# Fitting a nanobody to an arginine-rich site on a group II intron maturase

A surface rich in arginine poses a mixed chemical problem. Each arginine ends in a positive charge that needs water or a polar partner, yet its long stem can pack against nonpolar groups. This site, on a group II intron maturase from Actinomycetes (possibly a single domain of it), sets such side chains among aromatic and aliphatic ones on helices and loops. All structures and binding effects described here come from computation, not from experiment.

Target sequence: MAFDKNRKQVYTGFLPAVSPDKLTEMSRKLAAWRIHRRTNQTLSEIARWLNPVLRGWFNYFTVFYPSRVKPLCERIDRHLMRWAQWKYERFKRSDKKARQWLKAVRERAPRLFAHWELRY

Starting nanobody: EVQLQESGGGLVQAGGSLRLSCAASGRTFSIDLMGWFRQAPGKEREFVAEIWLIDGSTYYADSVKGRFTISRDNAKNTVYLQMNSLKPEDTAVYYCAAYELTPDLPTYWGQGTQVTVSS

Structure prediction before any mutation:
Amino acid sequence: MAFDKNRKQVYTGFLPAVSPDKLTEMSRKLAAWRIHRRTNQTLSEIARWLNPVLRGWFNYFTVFYPSRVKPLCERIDRHLMRWAQWKYERFKRSDKKARQWLKAVRERAPRLFAHWELRY
Amino acid sequence: EVQLQESGGGLVQAGGSLRLSCAASGRTFSIDLMGWFRQAPGKEREFVAEIWLIDGSTYYADSVKGRFTISRDNAKNTVYLQMNSLKPEDTAVYYCAAYELTPDLPTYWGQGTQVTVSS
């Protein structure tokens, strides 16, 4: 019984497609959660929900894509900033005030979000 | 507005135990984080322990890990610091703190309670 070269192609056809940038996949998931719309939650409630996911992601990135940790952390912070702008009128039209506030929160509570324990 | 009142300080022999209490009153439903700090004479105020009110997660300064336990009762208005195996180096005024993670980022402090650990 002779094996066809197409049998190797069949195995290649069943391999998962080579994922493009894993960062792109996780950024899409992050955007799909629409964190900015959770204005009925406190920042602590968002952190409690988000932290288990963040810890799973960062365990993955430290092994497979360590150079991508900083951009992902910055994207998470942008979603949190947007949430603050949707929730609080004083931040709604001021990226600067929202960013300054989030920086102050991180300084006050550096362990609130899992990704804040990383340097970036 | 939140008021914090510490109690339970005093004089204790080295190796002994004390339990500090911090009662919060006022508009306490917005507090995200409570903790303990201490200040010895001539030193800067230093972090001791904190507890997150949403899920009870705790963190400790390295100098007190394994000896001190922060906790809170079911009423959510009182936080405790159980201090075991006390050393003279633990002598300080202990302050309760509470934080709200709102746009004003208010911080509330108690008046402090003295803990003195004698040799």

Numbering runs sequentially along each chain, without an antibody scheme. Of the binder's three recognition loops, CDR1 starts with a hydrogen bond from Asp32 to target Ser44, CDR2 lies against target residues including Arg48, Arg111 and Leu112, and CDR3 reaches from target Leu112 past Arg108 to Arg90. Each round mutates the best design so far and is compared with it.

## Round 1: tyrosine in place of Ile54, asparagine in place of Tyr59, alanine in place of Tyr99

Together these mutations are predicted to weaken binding greatly. Ile54 packs against target Ser44, Glu45 and Arg48, whereas the tyrosine lies on target Leu112. Asn59 loses the old ring's contact with target Arg111, and Ala99 only grazes target Arg108. Packing on three arginines fades at once, so no single mutation can be blamed.

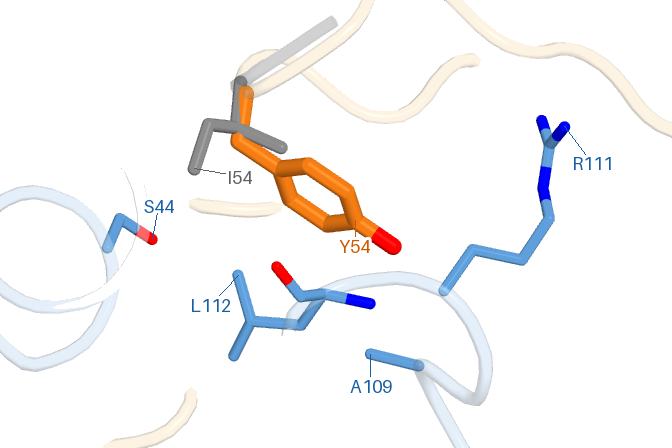
Tyrosine in place of Ile54 near target Ser44 and Leu112, with the old binder overlaid on the new pose (old side chain gray, new orange, target residues blue). Here and below, any dashes link polar atoms that lie close in one sampled model; a bond that most other predictions lack is treated as absent in the text.

## Round 2: glutamate in place of Tyr59, phenylalanine in place of Leu101, isoleucine in place of Pro103

Predicted binding falls sharply. The original residues rest on target Arg111, Leu112 and the Tyr88, Arg90 and Phe91 cluster, respectively. The variant has no reliable placement, leaving its contacts unknown, though replacing a proline could loosen CDR3.

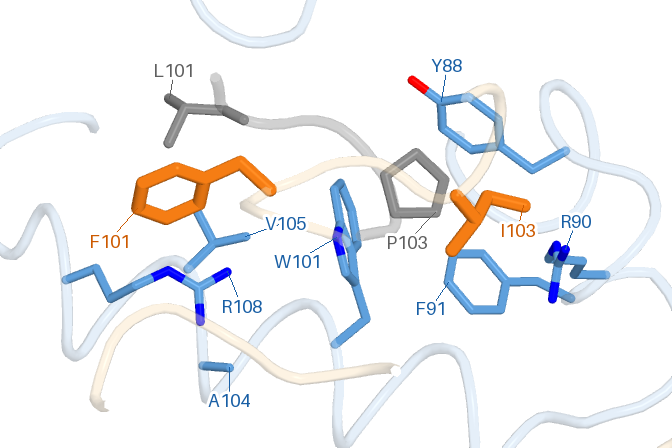
Phenylalanine in place of Leu101 and isoleucine in place of Pro103, with target Tyr88, Phe91 and Trp101.

## Round 3: tryptophan in place of Tyr99, tryptophan in place of Thr102, aspartate in place of Pro106

This CDR3 combination is predicted to weaken binding severely. Beforehand, Tyr99 leans on target Arg108, Pro106 brushes it, and the Thr102 backbone hydrogen-bonds to target Trp101. No trustworthy complex emerges afterward; two bulky rings and a lost proline may distort the loop.

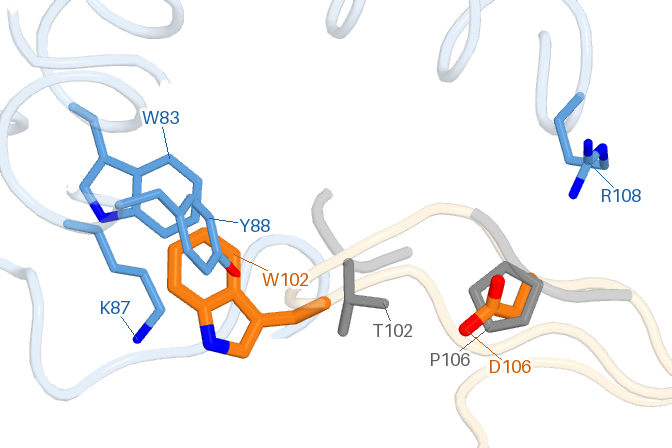
Tryptophan in place of Thr102 and aspartate in place of Pro106, overlaid on the earlier pose near target Tyr88 and Arg108.

## Round 4: leucine in place of Tyr99

Leucine is predicted to strengthen binding. Like tyrosine, this CDR3 side chain packs against target Arg108. Elsewhere, binder Phe47 now rests on target Arg111, and binder Glu50 forms a salt bridge with it. A smaller nonpolar group may let the nanobody settle more closely. The mutation is carried forward.

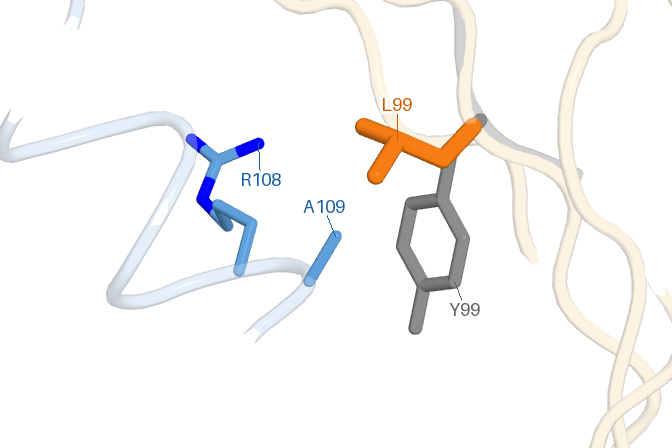
Leucine in place of Tyr99 beside target Arg108 and Ala109.

## Round 5: asparagine in place of Asp32

A large loss of predicted affinity follows. Asparagine keeps the CDR1 hydrogen bond to target Ser44, although binder Phe47 leaves target Arg111. Since the two side chains are nearly the same shape, the likely difference is aspartate's negative charge, which may strengthen that bond or complement the positive surface.

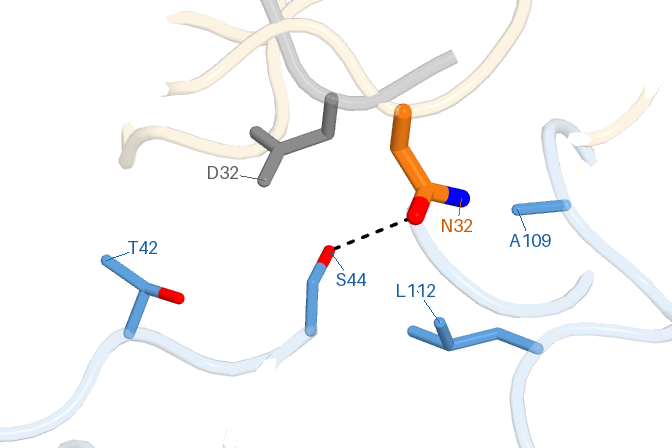
Asparagine in place of Asp32 near target Thr42 and Ser44.

## Round 6: serine in place of Leu33

Serine here is predicted to weaken binding. Leu33, in CDR1, only skims target Ala109, and serine makes no lasting contact. So small a difference hardly explains the result; leucine may also support the binder's own loops.

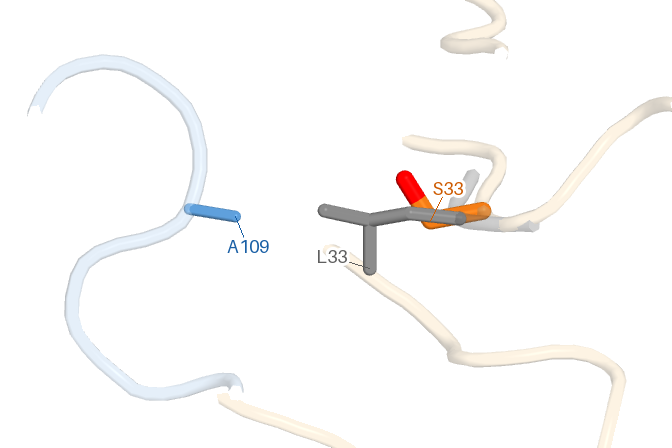
Serine in place of Leu33, with target Ala109.

## Round 7: histidine in place of Leu105

Modelled binding weakens. Leucine in this CDR3 position packs against target Ala104, Val105 and Arg108, while histidine keeps only the backbone hydrogen bond to Arg108. Binder Pro103 gains contact with target Trp101, but binder Thr102 loses its bond to that residue. A polar ring probably suits this greasy helix face poorly.

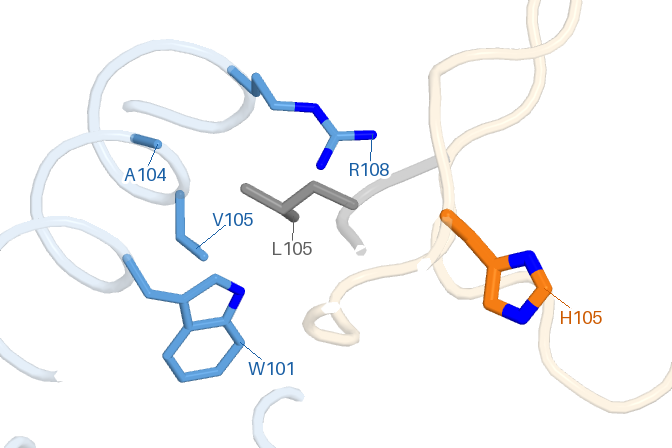
Histidine in place of Leu105 beside target Ala104, Val105 and Arg108.

## Round 8: serine in place of Asp32, valine in place of Trp52, valine in place of Leu105

These three are predicted to weaken binding greatly. They shorten the residues that meet target Ser44, the Ala109 and Leu112 patch, and the helix face around Val105. The resulting complex is too uncertain to interpret, though losing Asp32's charge may contribute, as in round 5.

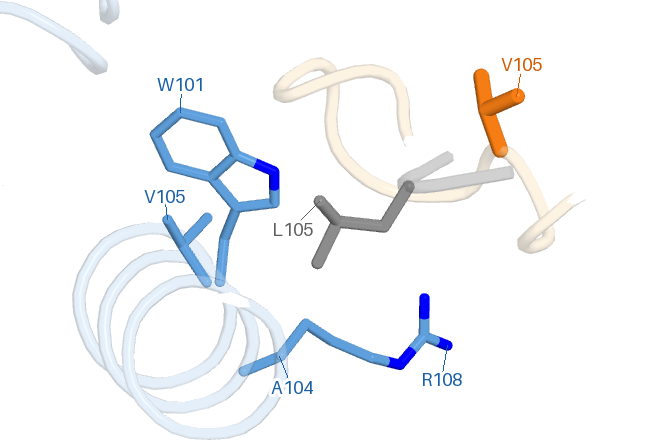
Valine in place of Leu105, overlaid on the earlier pose near target Ala104 and Val105.

## Round 9: phenylalanine in place of Ile54, tryptophan in place of Tyr59, serine in place of Leu99

Binding is predicted to be much weaker. Phe54 keeps target Ser44 and trades packing on Glu45 and Arg48 for contact with Leu112 and a backbone hydrogen bond to Arg48. Trp59 and Ser99 scarcely reach target Arg111 and Arg108, where their predecessors pack. Binder Phe47 and Glu50 also release Arg111. As in round 1, thinner packing on the arginines is a plausible shared cause.

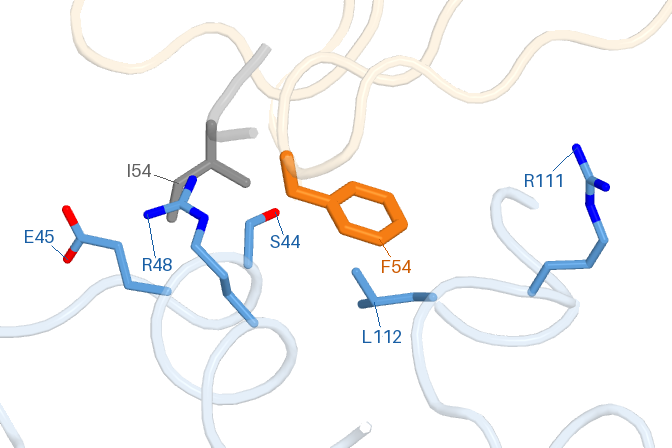
Phenylalanine in place of Ile54 among target Ser44, Arg48 and Leu112.

## Round 10: arginine in place of Leu101

Predicted affinity drops steeply. Leu101 in CDR3 makes a nonpolar contact with target Leu112, while the arginine variant cannot be placed with confidence. Burying a charge against leucine would probably be costly, especially on an already positive target.

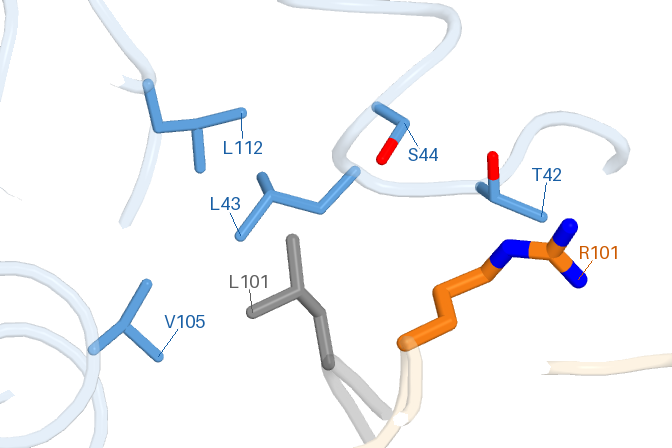
Arginine in place of Leu101, overlaid on the earlier pose near target Leu43, Val105 and Leu112.

## Round 11: arginine in place of Leu99

This mutation is predicted to weaken binding substantially. Leucine lies against target Arg108, so its replacement would bring two positive charges together. Repulsion is a reasonable inference, but there is no dependable structure to confirm it.

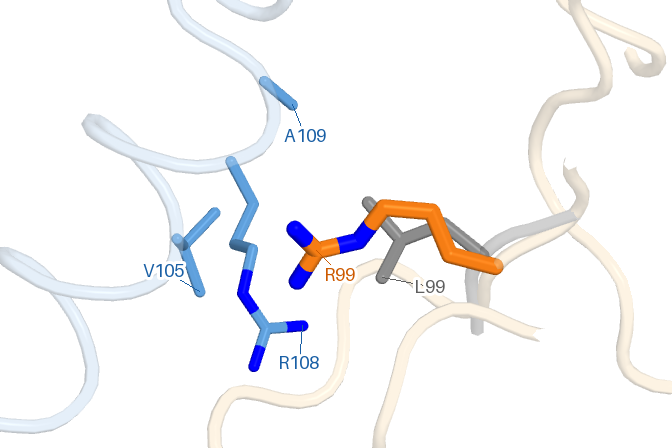
Arginine in place of Leu99, overlaid on the earlier pose near target Arg108.

## Round 12: alanine in place of Pro103

Alanine brings a large predicted loss of binding. It retains proline's contacts with target Tyr88 and Phe91 but no longer packs on Arg90. Proline also restricts the backbone, so it may hold CDR3 in shape, next to the salt bridge between binder Asp104 and target Arg90.

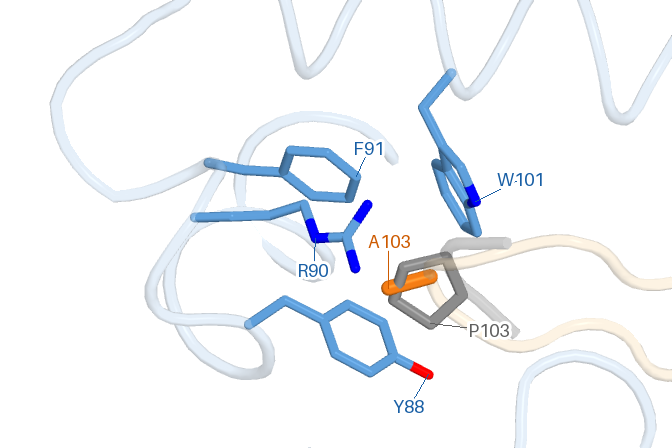
Alanine in place of Pro103 beside target Tyr88, Arg90 and Phe91.

## Round 13: phenylalanine in place of Trp52, arginine in place of Ser57, leucine in place of Thr107

The combination is predicted to strengthen binding. In CDR2, Phe52 keeps target Leu112 and exchanges Ala109 for Arg111, while binder Leu33 now packs on Ala109. Ser57 has no steady contact, but Arg57 hydrogen-bonds to the backbone of target Arg111 and Leu112, despite the like charge of target Arg55 nearby.

In CDR3, Leu107 gives up threonine's hydrogen bond to target Arg108, and binder Phe47 and Glu50 lose their hold on target Arg111. The new contacts apparently outweigh these losses, but credit cannot be divided. All three mutations are carried forward.

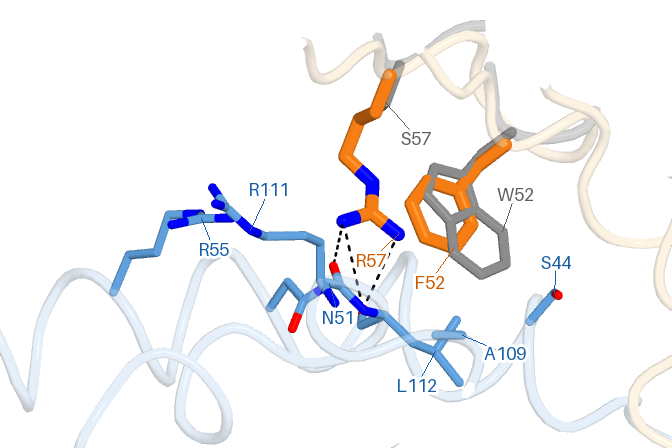
Phenylalanine in place of Trp52 and arginine in place of Ser57, with target Arg55, Arg111 and Leu112.

## Round 14: leucine in place of Ile54

Predicted binding is essentially unchanged. Both isomers pack against target Ser44 and Arg48, and leucine also reaches Glu45. This CDR2 position seems to accept either branching pattern. Isoleucine stays.

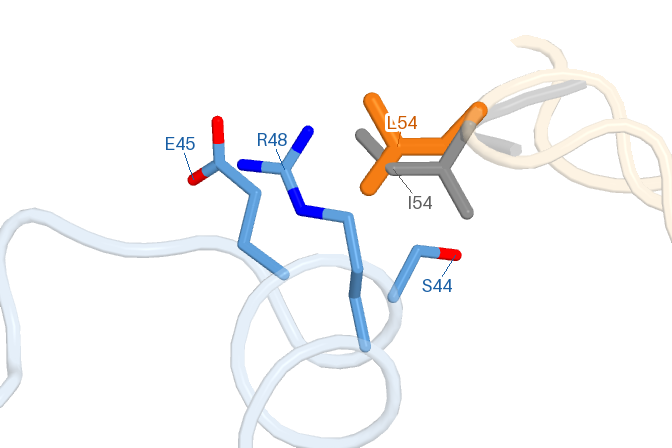
Leucine in place of Ile54 beside target Ser44, Glu45 and Arg48.

## Round 15: tyrosine in place of Arg57, alanine in place of Leu105, glutamate in place of Leu107

This set is predicted to weaken binding. Tyr57 packs on target Arg55 but lacks arginine's bonds to the target backbone. Ala105 keeps its backbone bond to target Arg108 while losing packing on Trp101, Ala104 and Val105, and binder Thr102 loses its bond to Trp101.

There are gains too: Glu107 forms a salt bridge with target Arg108, binder Tyr59 hydrogen-bonds to target Arg55, and binder Phe47 and Glu50 return to target Arg111. Added salt bridges apparently do not repay the combined losses.

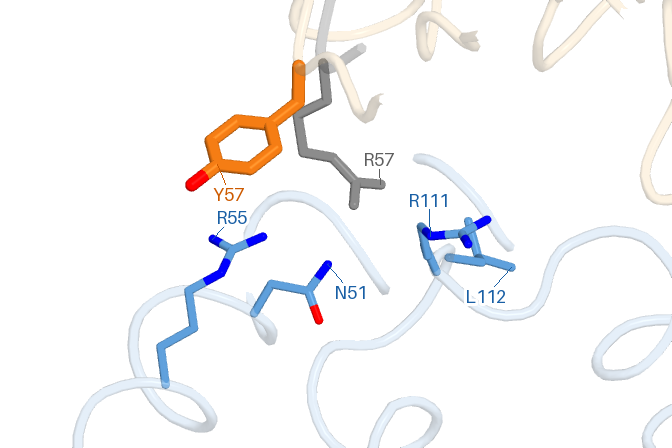
Tyrosine in place of Arg57 near target Arg55, Arg111 and Leu112.

## Round 16: serine in place of Asp55

The prediction shows little difference in binding. Either CDR2 residue only brushes target Arg48. Binder Arg57 trades its bonds to the target backbone for packing on target Arg55, while binder Glu50 regains its salt bridge with target Arg111, perhaps compensating. This charge seems dispensable, unlike Asp32's, but aspartate stays.

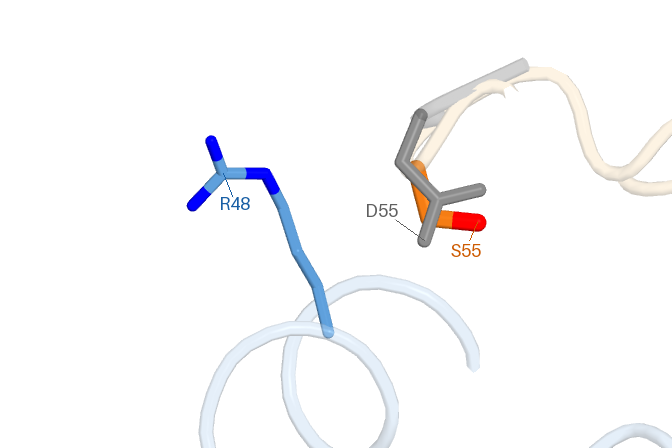
Serine in place of Asp55, with target Arg48.

## Round 17: tryptophan in place of Tyr59, serine in place of Leu101, alanine in place of Thr102

Together these are predicted to weaken binding drastically. The original residues engage target Arg111, Leu112 and Trp101, respectively, and the variant finds no convincing position. Losing the nonpolar Leu101 may matter, although the mutations cannot be separated.

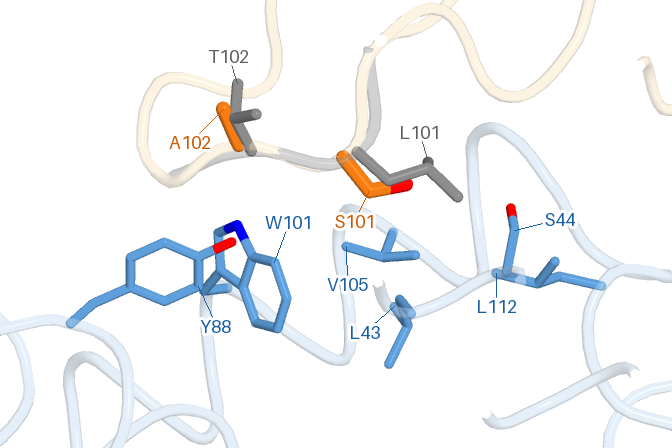
Serine in place of Leu101 and alanine in place of Thr102, with target Trp101, Val105 and Leu112.

## Round 18: leucine in place of Asp32

Computed binding becomes far weaker. Leucine cannot hydrogen-bond to target Ser44 through its side chain and lies on target Leu112 instead. Binder Leu101 shifts from Leu112 to target Leu43, Trp101 and Val105, and binder Ile54 leaves target Arg48. With round 5, this suggests that neither extra nonpolar contact nor a neutral hydrogen bond replaces the carboxylate.

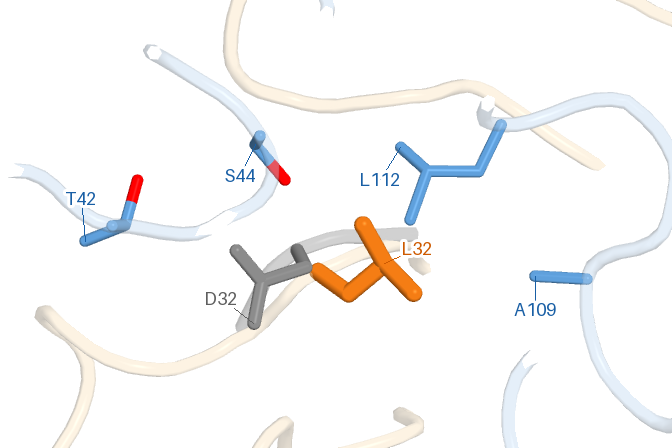
Leucine in place of Asp32 near target Ser44 and Leu112.

## Round 19: phenylalanine in place of Tyr59

Predicted affinity holds about level. Both CDR2 rings pack against target Arg111, suggesting that the hydroxyl adds little. Tyrosine stays.

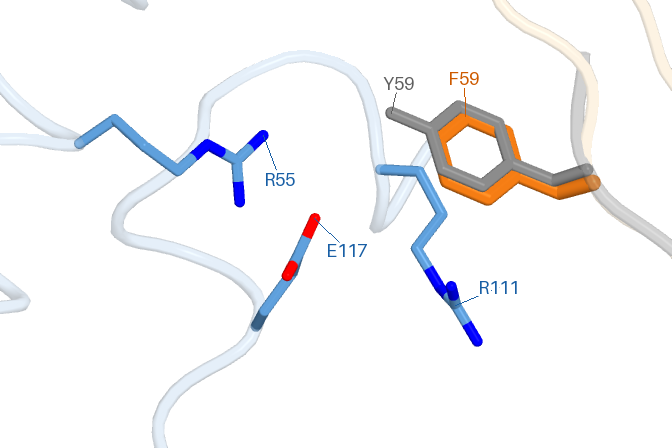
Phenylalanine in place of Tyr59, with target Arg55, Arg111 and Glu117.

## The resulting design

The best design overall comes from round 13 and carries phenylalanine in place of Trp52, arginine in place of Ser57, leucine in place of Tyr99 and leucine in place of Thr107. Its interface is modelled with confidence, and it is predicted to bind far more strongly than the starting nanobody.

Final sequence: EVQLQESGGGLVQAGGSLRLSCAASGRTFSIDLMGWFRQAPGKEREFVAEIFLIDGRTYYADSVKGRFTISRDNAKNTVYLQMNSLKPEDTAVYYCAALELTPDLPLYWGQGTQVTVSS

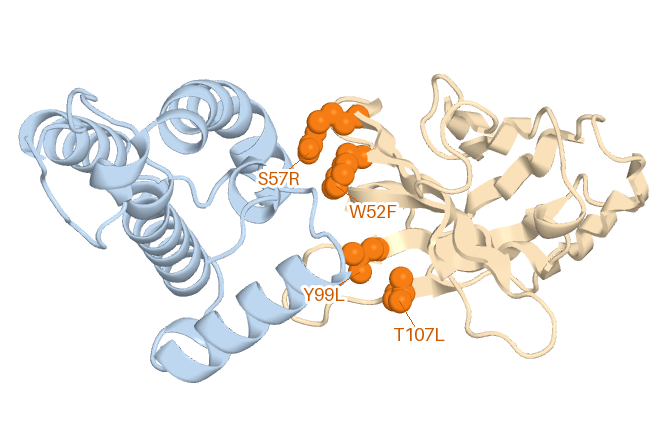
The whole final complex, with the target pale blue, the binder pale orange and side chains that differ from the start as orange spheres.

## What this target wants from a binder

The predictions favor a largely nonpolar CDR3: Leu99 against target Arg108, Leu101 on target Leu112, Pro103 at target Tyr88, Arg90 and Phe91, and Leu105 across target Trp101, Ala104 and Val105. The Thr102 and Leu105 backbones add hydrogen bonds, and Asp104 pairs with target Arg90, though its contribution is untested.

In CDR1, they favor aspartate at 32, facing target Ser44, and leucine at 33. In CDR2, isoleucine or leucine suits 54, and tyrosine or phenylalanine suits 59, against target Arg111. Phe52 and Arg57 are supported only as a group with Leu107.

The changes to avoid, on these predictions, are neutralizing Asp32, placing arginine at 99 or 101, trimming Pro103 to alanine, and making 33 or 105 polar. For all its positive charge, this site appears to reward close packing and a well-placed carboxylate more than a simple accumulation of salt bridges.